# Mutating a minibinder against ureidoglycolate lyase

The starting design is a 77-residue minibinder that rests its second and third helices against ureidoglycolate lyase, mostly on loops. All structures and binding effects here come from computation, and none is an experimental result.

Target sequence: MRQLSLEPLTKDRFAPFGDVIEIAGHSGFQINDGMATRYHDLARIDVSQEQGRPIVSIVTARPNTPPYLVNCLQRYPLSSQAFVPLTGHPFIVVVAEAEADTAAAPKRLSAFVTDGKQGVNYRPGIWHHTLIVPDGDAAFLAIDRGGPGKNCDQHWLKESERVVLTWATGDQRAL

Starting design: SEGEKEAKEEKLIKELVAKMQELMKEAEKVKSDKDLQKLMKKLRKAYKKAAKSPKREKVFNELFKEVLEILEEKEKQ

Predicted starting complex, target first:
């Protein structure tokens, strides 16, 4: 078991895992006589497999306290899963790389911290941990799948694979 | 007074060090996931108290690295 460093969430670093939903880095275009700007097609929602349908939920979360142990990952083979912050709070995203064979166990873990203005959308089957909130009560818009079929796998990490996250709570800087 | 605040902080640091040394001994005895979860819960409780002061938070972070080293060495065994 080791400490895993947090890195800033960026589109390029997250590209193997899914989409980053953000305004930064996108030009957008004006609508409604210039009163609004549309930032188009930021995430690919994929929920239709095996008669699935998109559902919208709100997730509220209390802040976690470091040190935080990551001992389990989950994946949803039949769907993407998007989370968009509603309260402007940073959050932490933990994902695992897997070999090309989607049946393979998760391998290398990466941890990203958001700036409070970014959402994420996991592609179907990406190994990830539940969202971690480092500070403040947070809420998220969630877009994922409703429908039949098994759509949740869990993997408990071996002792050598487990990681611990830490972050400063008194500094108020981005983690 | 300034001296009284400094003496109180030093006492709290000593209490934190003693608690973390106790948790290091508990880390040596971890054999199951249940043991690890209990240890982590105690570590989070100690962190909450330490985070009230930058000095104590720094001390916690240093000693926590020692706890991780103990757990890592046990994984090699």
């Amino acid at each position: 078991m080791r400490q895993l460093s947090l890195e800033p969430l960026t589109k390029d670093r997250f590209a193997p895992f899914g989409d980053v939903i953000e305004i930064a880095g996108h030009s957008g275009f004006q609508i409604n006589d210039g009163m609004a700007t549309r930032y188009h097609d930021l995430a690919r929602i994929d929920v239709s497999q095996e008669q699935g349908r998109p559902i919208v939920s709100i997730v509220t979360a209390r802040p976690n306290t470091p040190p935080y142990l990551v001992n389990c990952l989950q994946r949803y083979p039949l769907s993407s899963q998007a989370f968009v912050p509603l309260t402007g709070h940073p959050f932490i995203v933990v994902v695992a790389e897997a070999e090309a064979d989607t049946a393979a166990a998760p391998k290398r873990l990466s941890a990203f911290v958001t700036d409070g203005k970014q959402g994420v959308n996991y592609r179907p089957g990406i190994w990830h941990h539940t969202l971690i909130v480092p500070d403040g009560d947070a809420a998220f818009l969630a877009i994922d799948r409703g429908g039949p079929g098994k759509n949740c796998d869990q993997h408990w990490l071996k002792e050598s694979e487990r990681v611990v996250l830490t972050w400063a709570t008194g500094d108020q800087r981005a983690l | 007074s300034e001296g009284e605040k400094e003496a109180k902080e030093e006492k709290l640091i000593k209490e934190l060090v003693a608690k973390m040394q106790e948790l290091m001994k508990e880390a040596e005895k971890v054999k199951s996931d249940k043991d690890l979860q209990k240890l982590m819960k105690k570590l989070r409780k100690a962190y909450k108290k330490a985070a009230k002061s930058p000095k104590r938070e720094k001390v916690f972070n240093e000693l926590f690295k020692e706890v991780l080293e103990i757990l890592e060495e046990k994984e090699k065994q």

On helix 2, binder residues L36, M40, R44, Y47 and K48 lie along the target stretch from T65 to L69, and binder D33 forms a salt bridge with target R162. On helix 3, binder F60 and F64 meet target P67, while binder L68, L71 and E75 sit against the target's N-terminus.

## R44V

Q: Binder R44 lies against target T65 and P67. What does a short, branched valine do here?

A: Predicted affinity is about the same, and the starting design stays. V44 touches only T65, which suggests that arginine's length and charge add little.

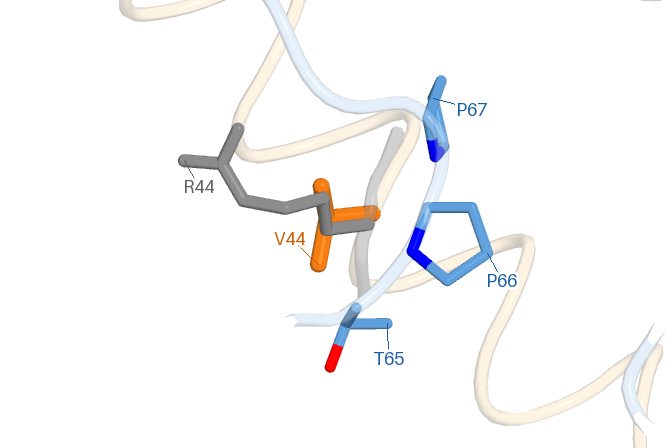
R44V beside target T65, P66 and P67, with the old side chain gray, the new one orange and target residues blue. Only one of the repeated predictions is pictured each time, with dashes for its possible hydrogen bonds; the text follows the consensus of the predictions, so the two can differ.

## D33Q and M40G

Q: Binder D33 pairs with target R162, and binder M40 covers target P67 and L69. What if they become glutamine and glycine?

A: The modelled interaction gets weaker, and the mutant has no reliable placement. The missing charge, the missing hydrophobic side chain or glycine's tendency to loosen helices could each be responsible.

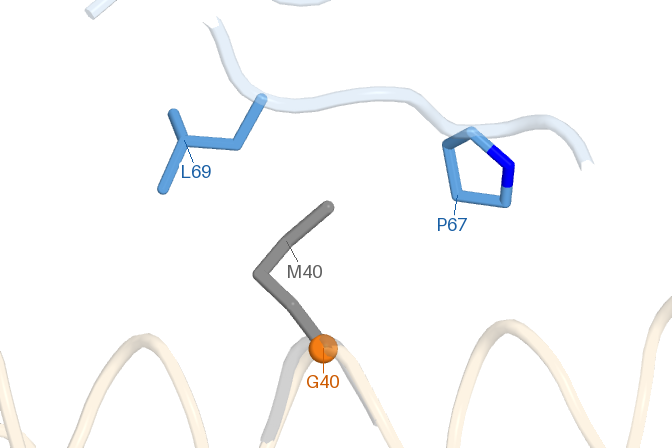
M40G near target P67 and L69, with the mutant laid onto the earlier design's pose.

## E75R

Q: Binder E75 touches target M1 and E159 and hydrogen-bonds to the M1 backbone. How does reversing its charge play out?

A: Predicted affinity is lower, with no dependable bound structure. Arginine might seem a natural partner for E159, and there are no trustworthy contacts to explain the loss.

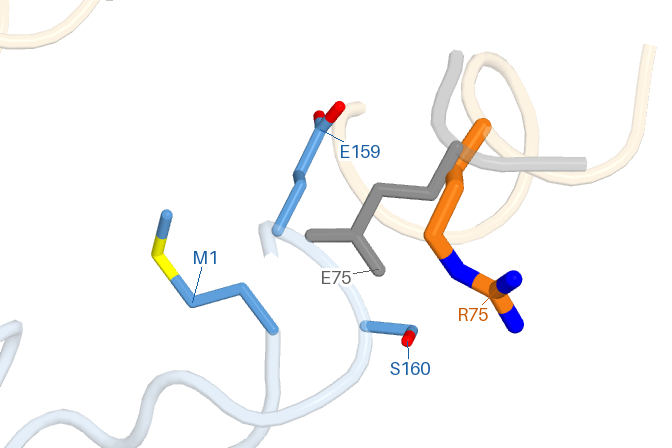
E75R with target M1, E159 and S160.

## L68K and E75D

Q: Binder L68 rests on target Q3, and binder E75 holds the backbone of target M1. What follows from lysine at 68 and a shorter acid at 75?

A: The pair weakens the modelled interaction and leaves the binder's position uncertain. A charge in place of leucine may be costly, but this mutant cannot separate the two mutations.

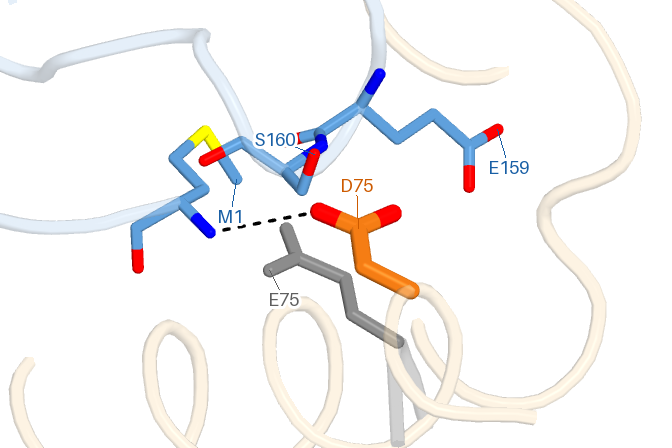
E75D near target M1, E159 and S160.

## L43V and E72F

Q: Binder L43 only grazes target P67, and binder E72 only grazes target M1. What do valine and phenylalanine bring to these marginal positions?

A: They bring lower predicted affinity. No clear binding arrangement emerges, so the cause remains open.

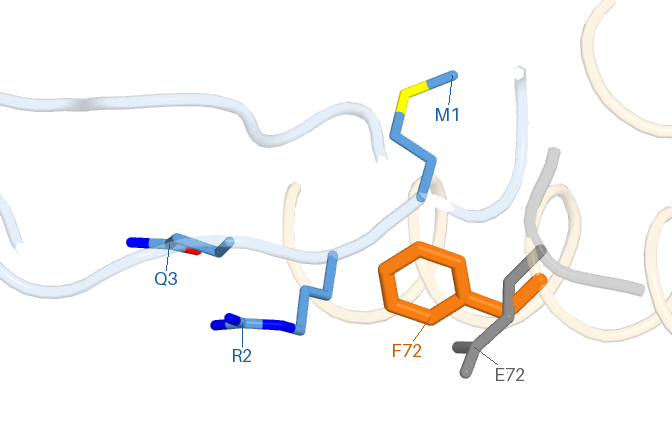
E72F beside target M1, R2 and Q3.

## E75V

Q: The side chain of binder E75 bonds to the backbone of target M1. What happens with nonpolar valine?

A: The modelled interaction holds roughly steady, and the starting design remains the best design so far. V75 trades M1 for packing against target E159 and S160, and binder P54 picks up target Q172. The hydrogen bond appears dispensable, or else the new contacts offset its loss.

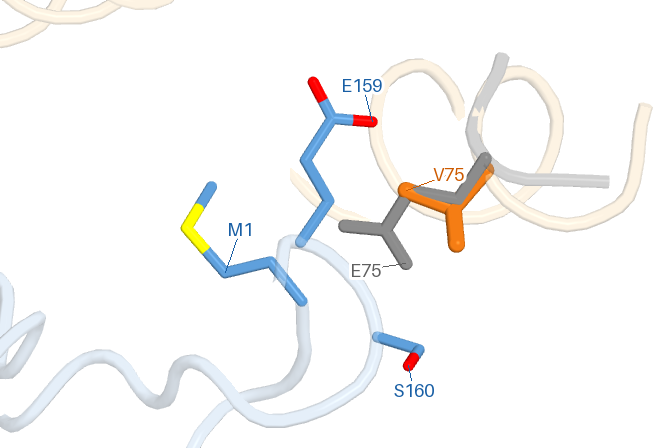
E75V with target M1, E159 and S160.

## R44Q

Q: Binder R44 leans on target T65 and P67. How does a neutral amide compare?

A: Predicted affinity is higher, and R44Q is carried forward. Q44 still touches T65 and now hydrogen-bonds to the backbone of T65 and P67. Elsewhere, binder E57 bonds to the backbone of target T169. Glutamine can both donate and accept hydrogen bonds, which probably suits the loop's exposed main chain.

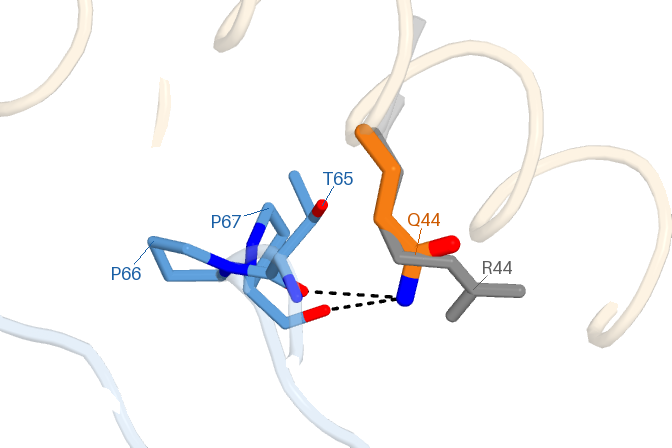
R44Q against target T65, P66 and P67.

## L68H

Q: In the best design so far, binder L68 contacts target M1 and Q3. What does histidine do in its place?

A: The modelled interaction gets weaker. H68 lies against target R2 and Q3 and bonds to the Q3 backbone, while binder Y47 gains contact with target T65. These additions apparently fail to repay the loss of leucine's hydrophobic contact with M1.

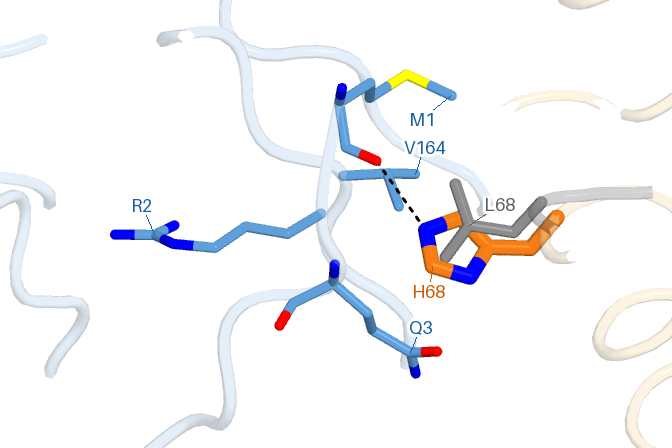
L68H among target M1, R2, Q3 and V164.

## E75D

Q: Binder E75 touches and bonds to target M1, close to the like charge of target E159. What if shortening it is the only mutation?

A: Predicted affinity is essentially unchanged, so E75 stays. D75 retains both the backbone bond and the acidic neighbour. This points to L68K as the likelier problem in the earlier pair, although that mutant lacks Q44.

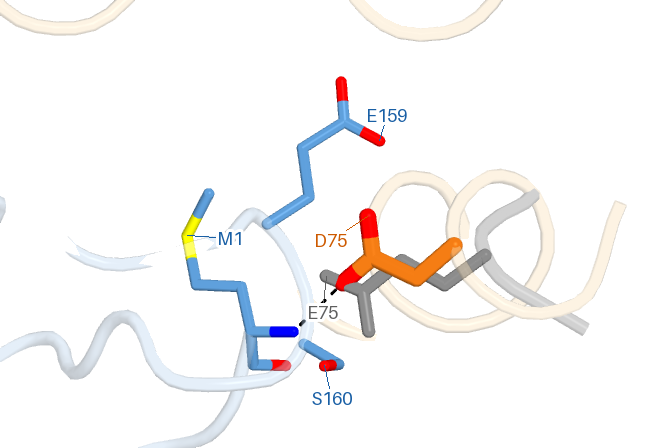
E75D alongside target M1, E159 and S160.

## K41E

Q: Binder K41 makes no lasting contact with the target. Does the sign of its charge matter?

A: The modelled interaction stays about level, and the mutation is not kept. E41 has no regular target partner either, which probably explains the indifference.

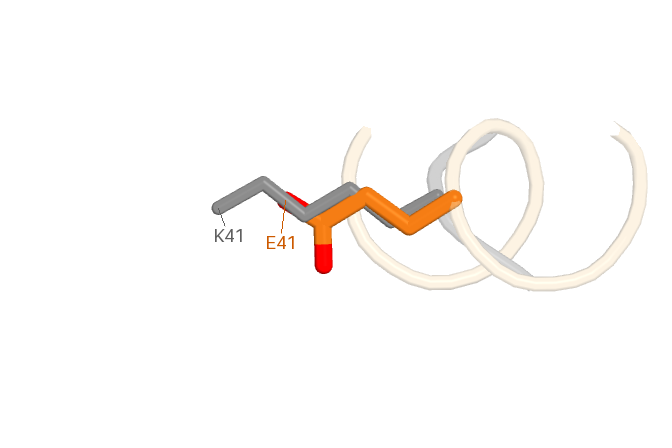
K41E, with no target residue close enough to draw.

## M40F

Q: Binder M40 now touches just target P67. What is the effect of an aromatic ring here?

A: The modelled interaction gets stronger, and M40F joins R44Q. F40 reaches target M1, P67, L69 and V164, though binder E75 stops packing against M1. The broad, rigid ring likely covers this hydrophobic patch more fully than methionine does.

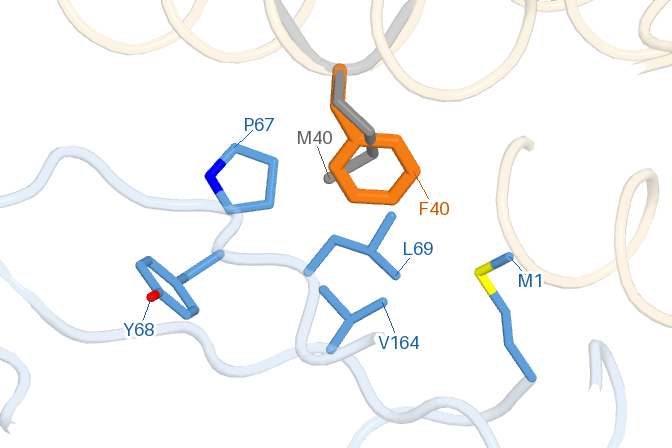
M40F among target M1, P67, Y68, L69 and V164.

## Y47Q

Q: Binder Y47 rests on target P66 and T169 and bonds to the backbone of W167 and T169. How does glutamine fare there?

A: Predicted affinity is lower. Q47 touches target P66 and P67 without those bonds. Binder K48 loses target T65, while binder E57 gains a bond to target T169. Glutamine seems too short to span the two target loops as tyrosine does.

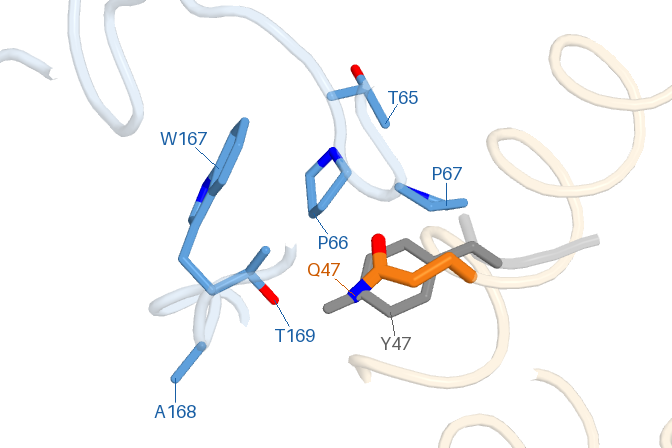
Y47Q with target T65 to P67 and W167 to T169.

## E57R

Q: Binder E57 now just brushes target W167, A168 and T169. What comes of a longer, positive side chain?

A: This mutant's modelled interaction is weaker. R57 only skims T169, and binder Y47 no longer packs against that residue. The cost may therefore be indirect, arising from a disturbance of the tyrosine's seat.

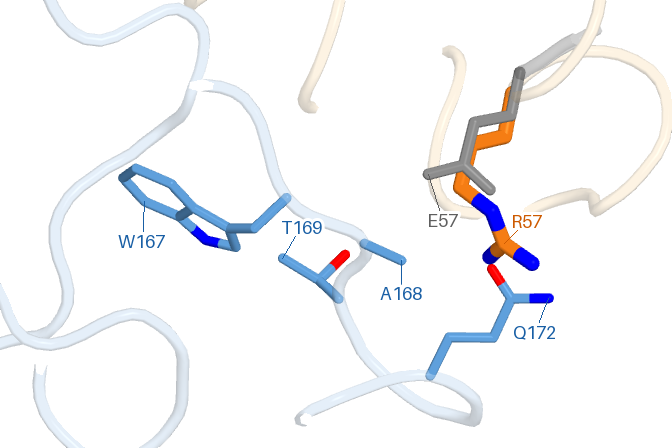
E57R near target W167, A168, T169 and Q172.

## Y47N

Q: Binder Y47 links target P66 with W167 and T169. What does the small amide of asparagine do here?

A: It lowers predicted affinity. N47 bonds to the P66 backbone but reaches neither W167 nor T169. Binder K48 and F60 also lose target T65 and P67, respectively, suggesting that tyrosine helps hold its neighbours in place.

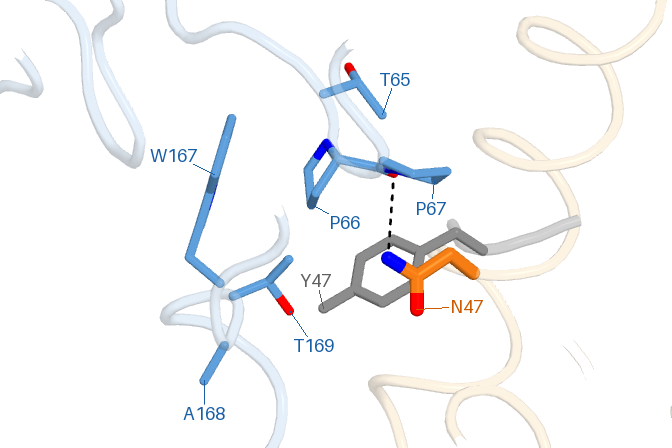
Y47N with target T65 to P67 and W167 to T169.

## Q37M and F64L

Q: Binder Q37 has no persistent target contact, while binder F64 meets target P67, V164 and T166. What happens with methionine at 37 and leucine at 64?

A: Predicted affinity is higher, and both mutations are carried forward. M37 lightly touches target L69 and N71, and L64 keeps only P67. Binder L68 gains a backbone-to-backbone hydrogen bond with target M1, which binder F40 no longer touches. A smaller residue at 64 may let helix 3 settle differently, but neither mutation can be credited alone.

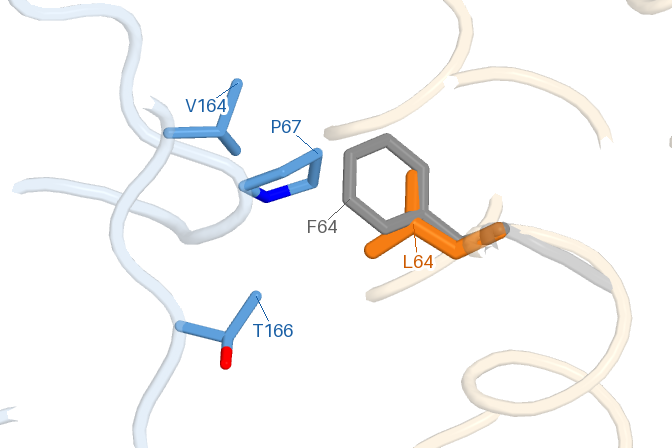
F64L beside target P67, V164 and T166.

## Q44L

Q: Binder Q44 touches target T65 and bonds to the backbone of T65 and P67. How does leucine, similar in size but nonpolar, compare?

A: The modelled interaction gets much weaker, and the binder cannot be placed with confidence. Leucine's side chain cannot form those bonds, which probably accounts for part of the drop. Valine lacks them too yet matches arginine in the starting design, so leucine's shape or the changed surroundings may also matter.

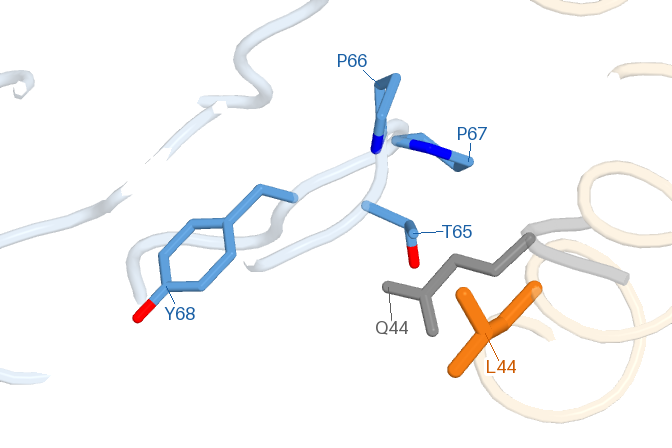
Q44L with target T65, P66, P67 and Y68.

## Y47L and E72K

Q: Binder Y47 contacts target P66 and bonds to W167 and T169, while binder E72 scarcely meets target M1. What do leucine at 47 and lysine at 72 do together?

A: Predicted affinity is lower, and neither is kept. L47 touches only target P66 and P67, and K72 remains marginal. Binder F40 regains target M1, but binder L68 loses its backbone bond there. The other mutants at 47 make tyrosine's removal the likelier cause, though E72K may contribute.

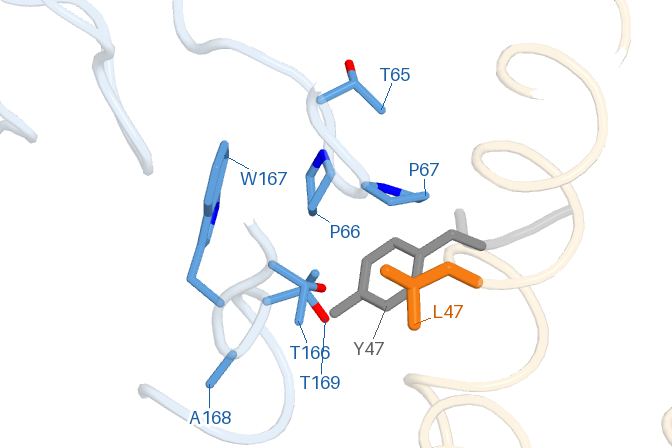
Y47L with target T65 to P67 and T166 to T169.

## The design with Q37M, M40F, R44Q and F64L

The best design overall carries these four mutations, and its predicted affinity is far higher than that of the starting design.

Final design: SEGEKEAKEEKLIKELVAKMQELMKEAEKVKSDKDLMKLFKKLQKAYKKAAKSPKREKVFNELLKEVLEILEEKEKQ

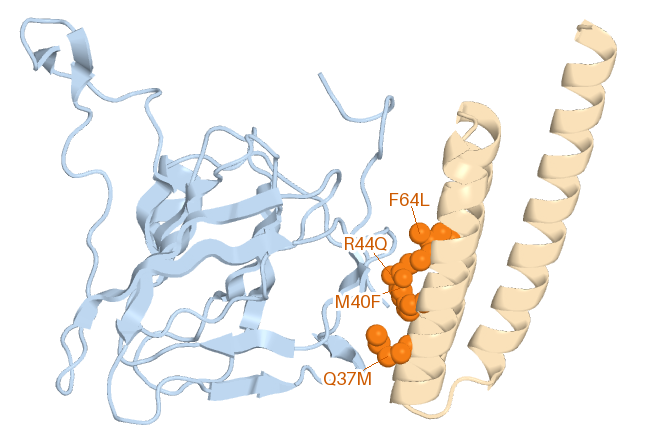
The whole final complex, with the target pale blue, the binder pale orange and side chains that differ from the start as orange spheres.

## What this target wants from a binder

The predictions favor hydrophobic cover over target P67, L69 and V164, centred on an aromatic ring at binder position 40. Binder L43, F60 and L64 also gather around P67, with leucine at 64 supported only in combination with methionine at 37. Binder L36, L68 and L71 cover target M1, and the modelled complex retains the salt bridge from binder D33 to target R162.

Around this patch, the predictions favor side chains that reach the target's loop backbone: glutamine at binder 44 for target T65 and P67, and tyrosine at binder 47 to span from target P66 to W167 and T169.

They disfavor leucine at binder position 44, smaller residues at 47, histidine and probably lysine at 68, and arginine at 57 or 75. There is more freedom at the edges, where glutamate at 41, or valine or aspartate at 75, leaves predicted affinity about the same.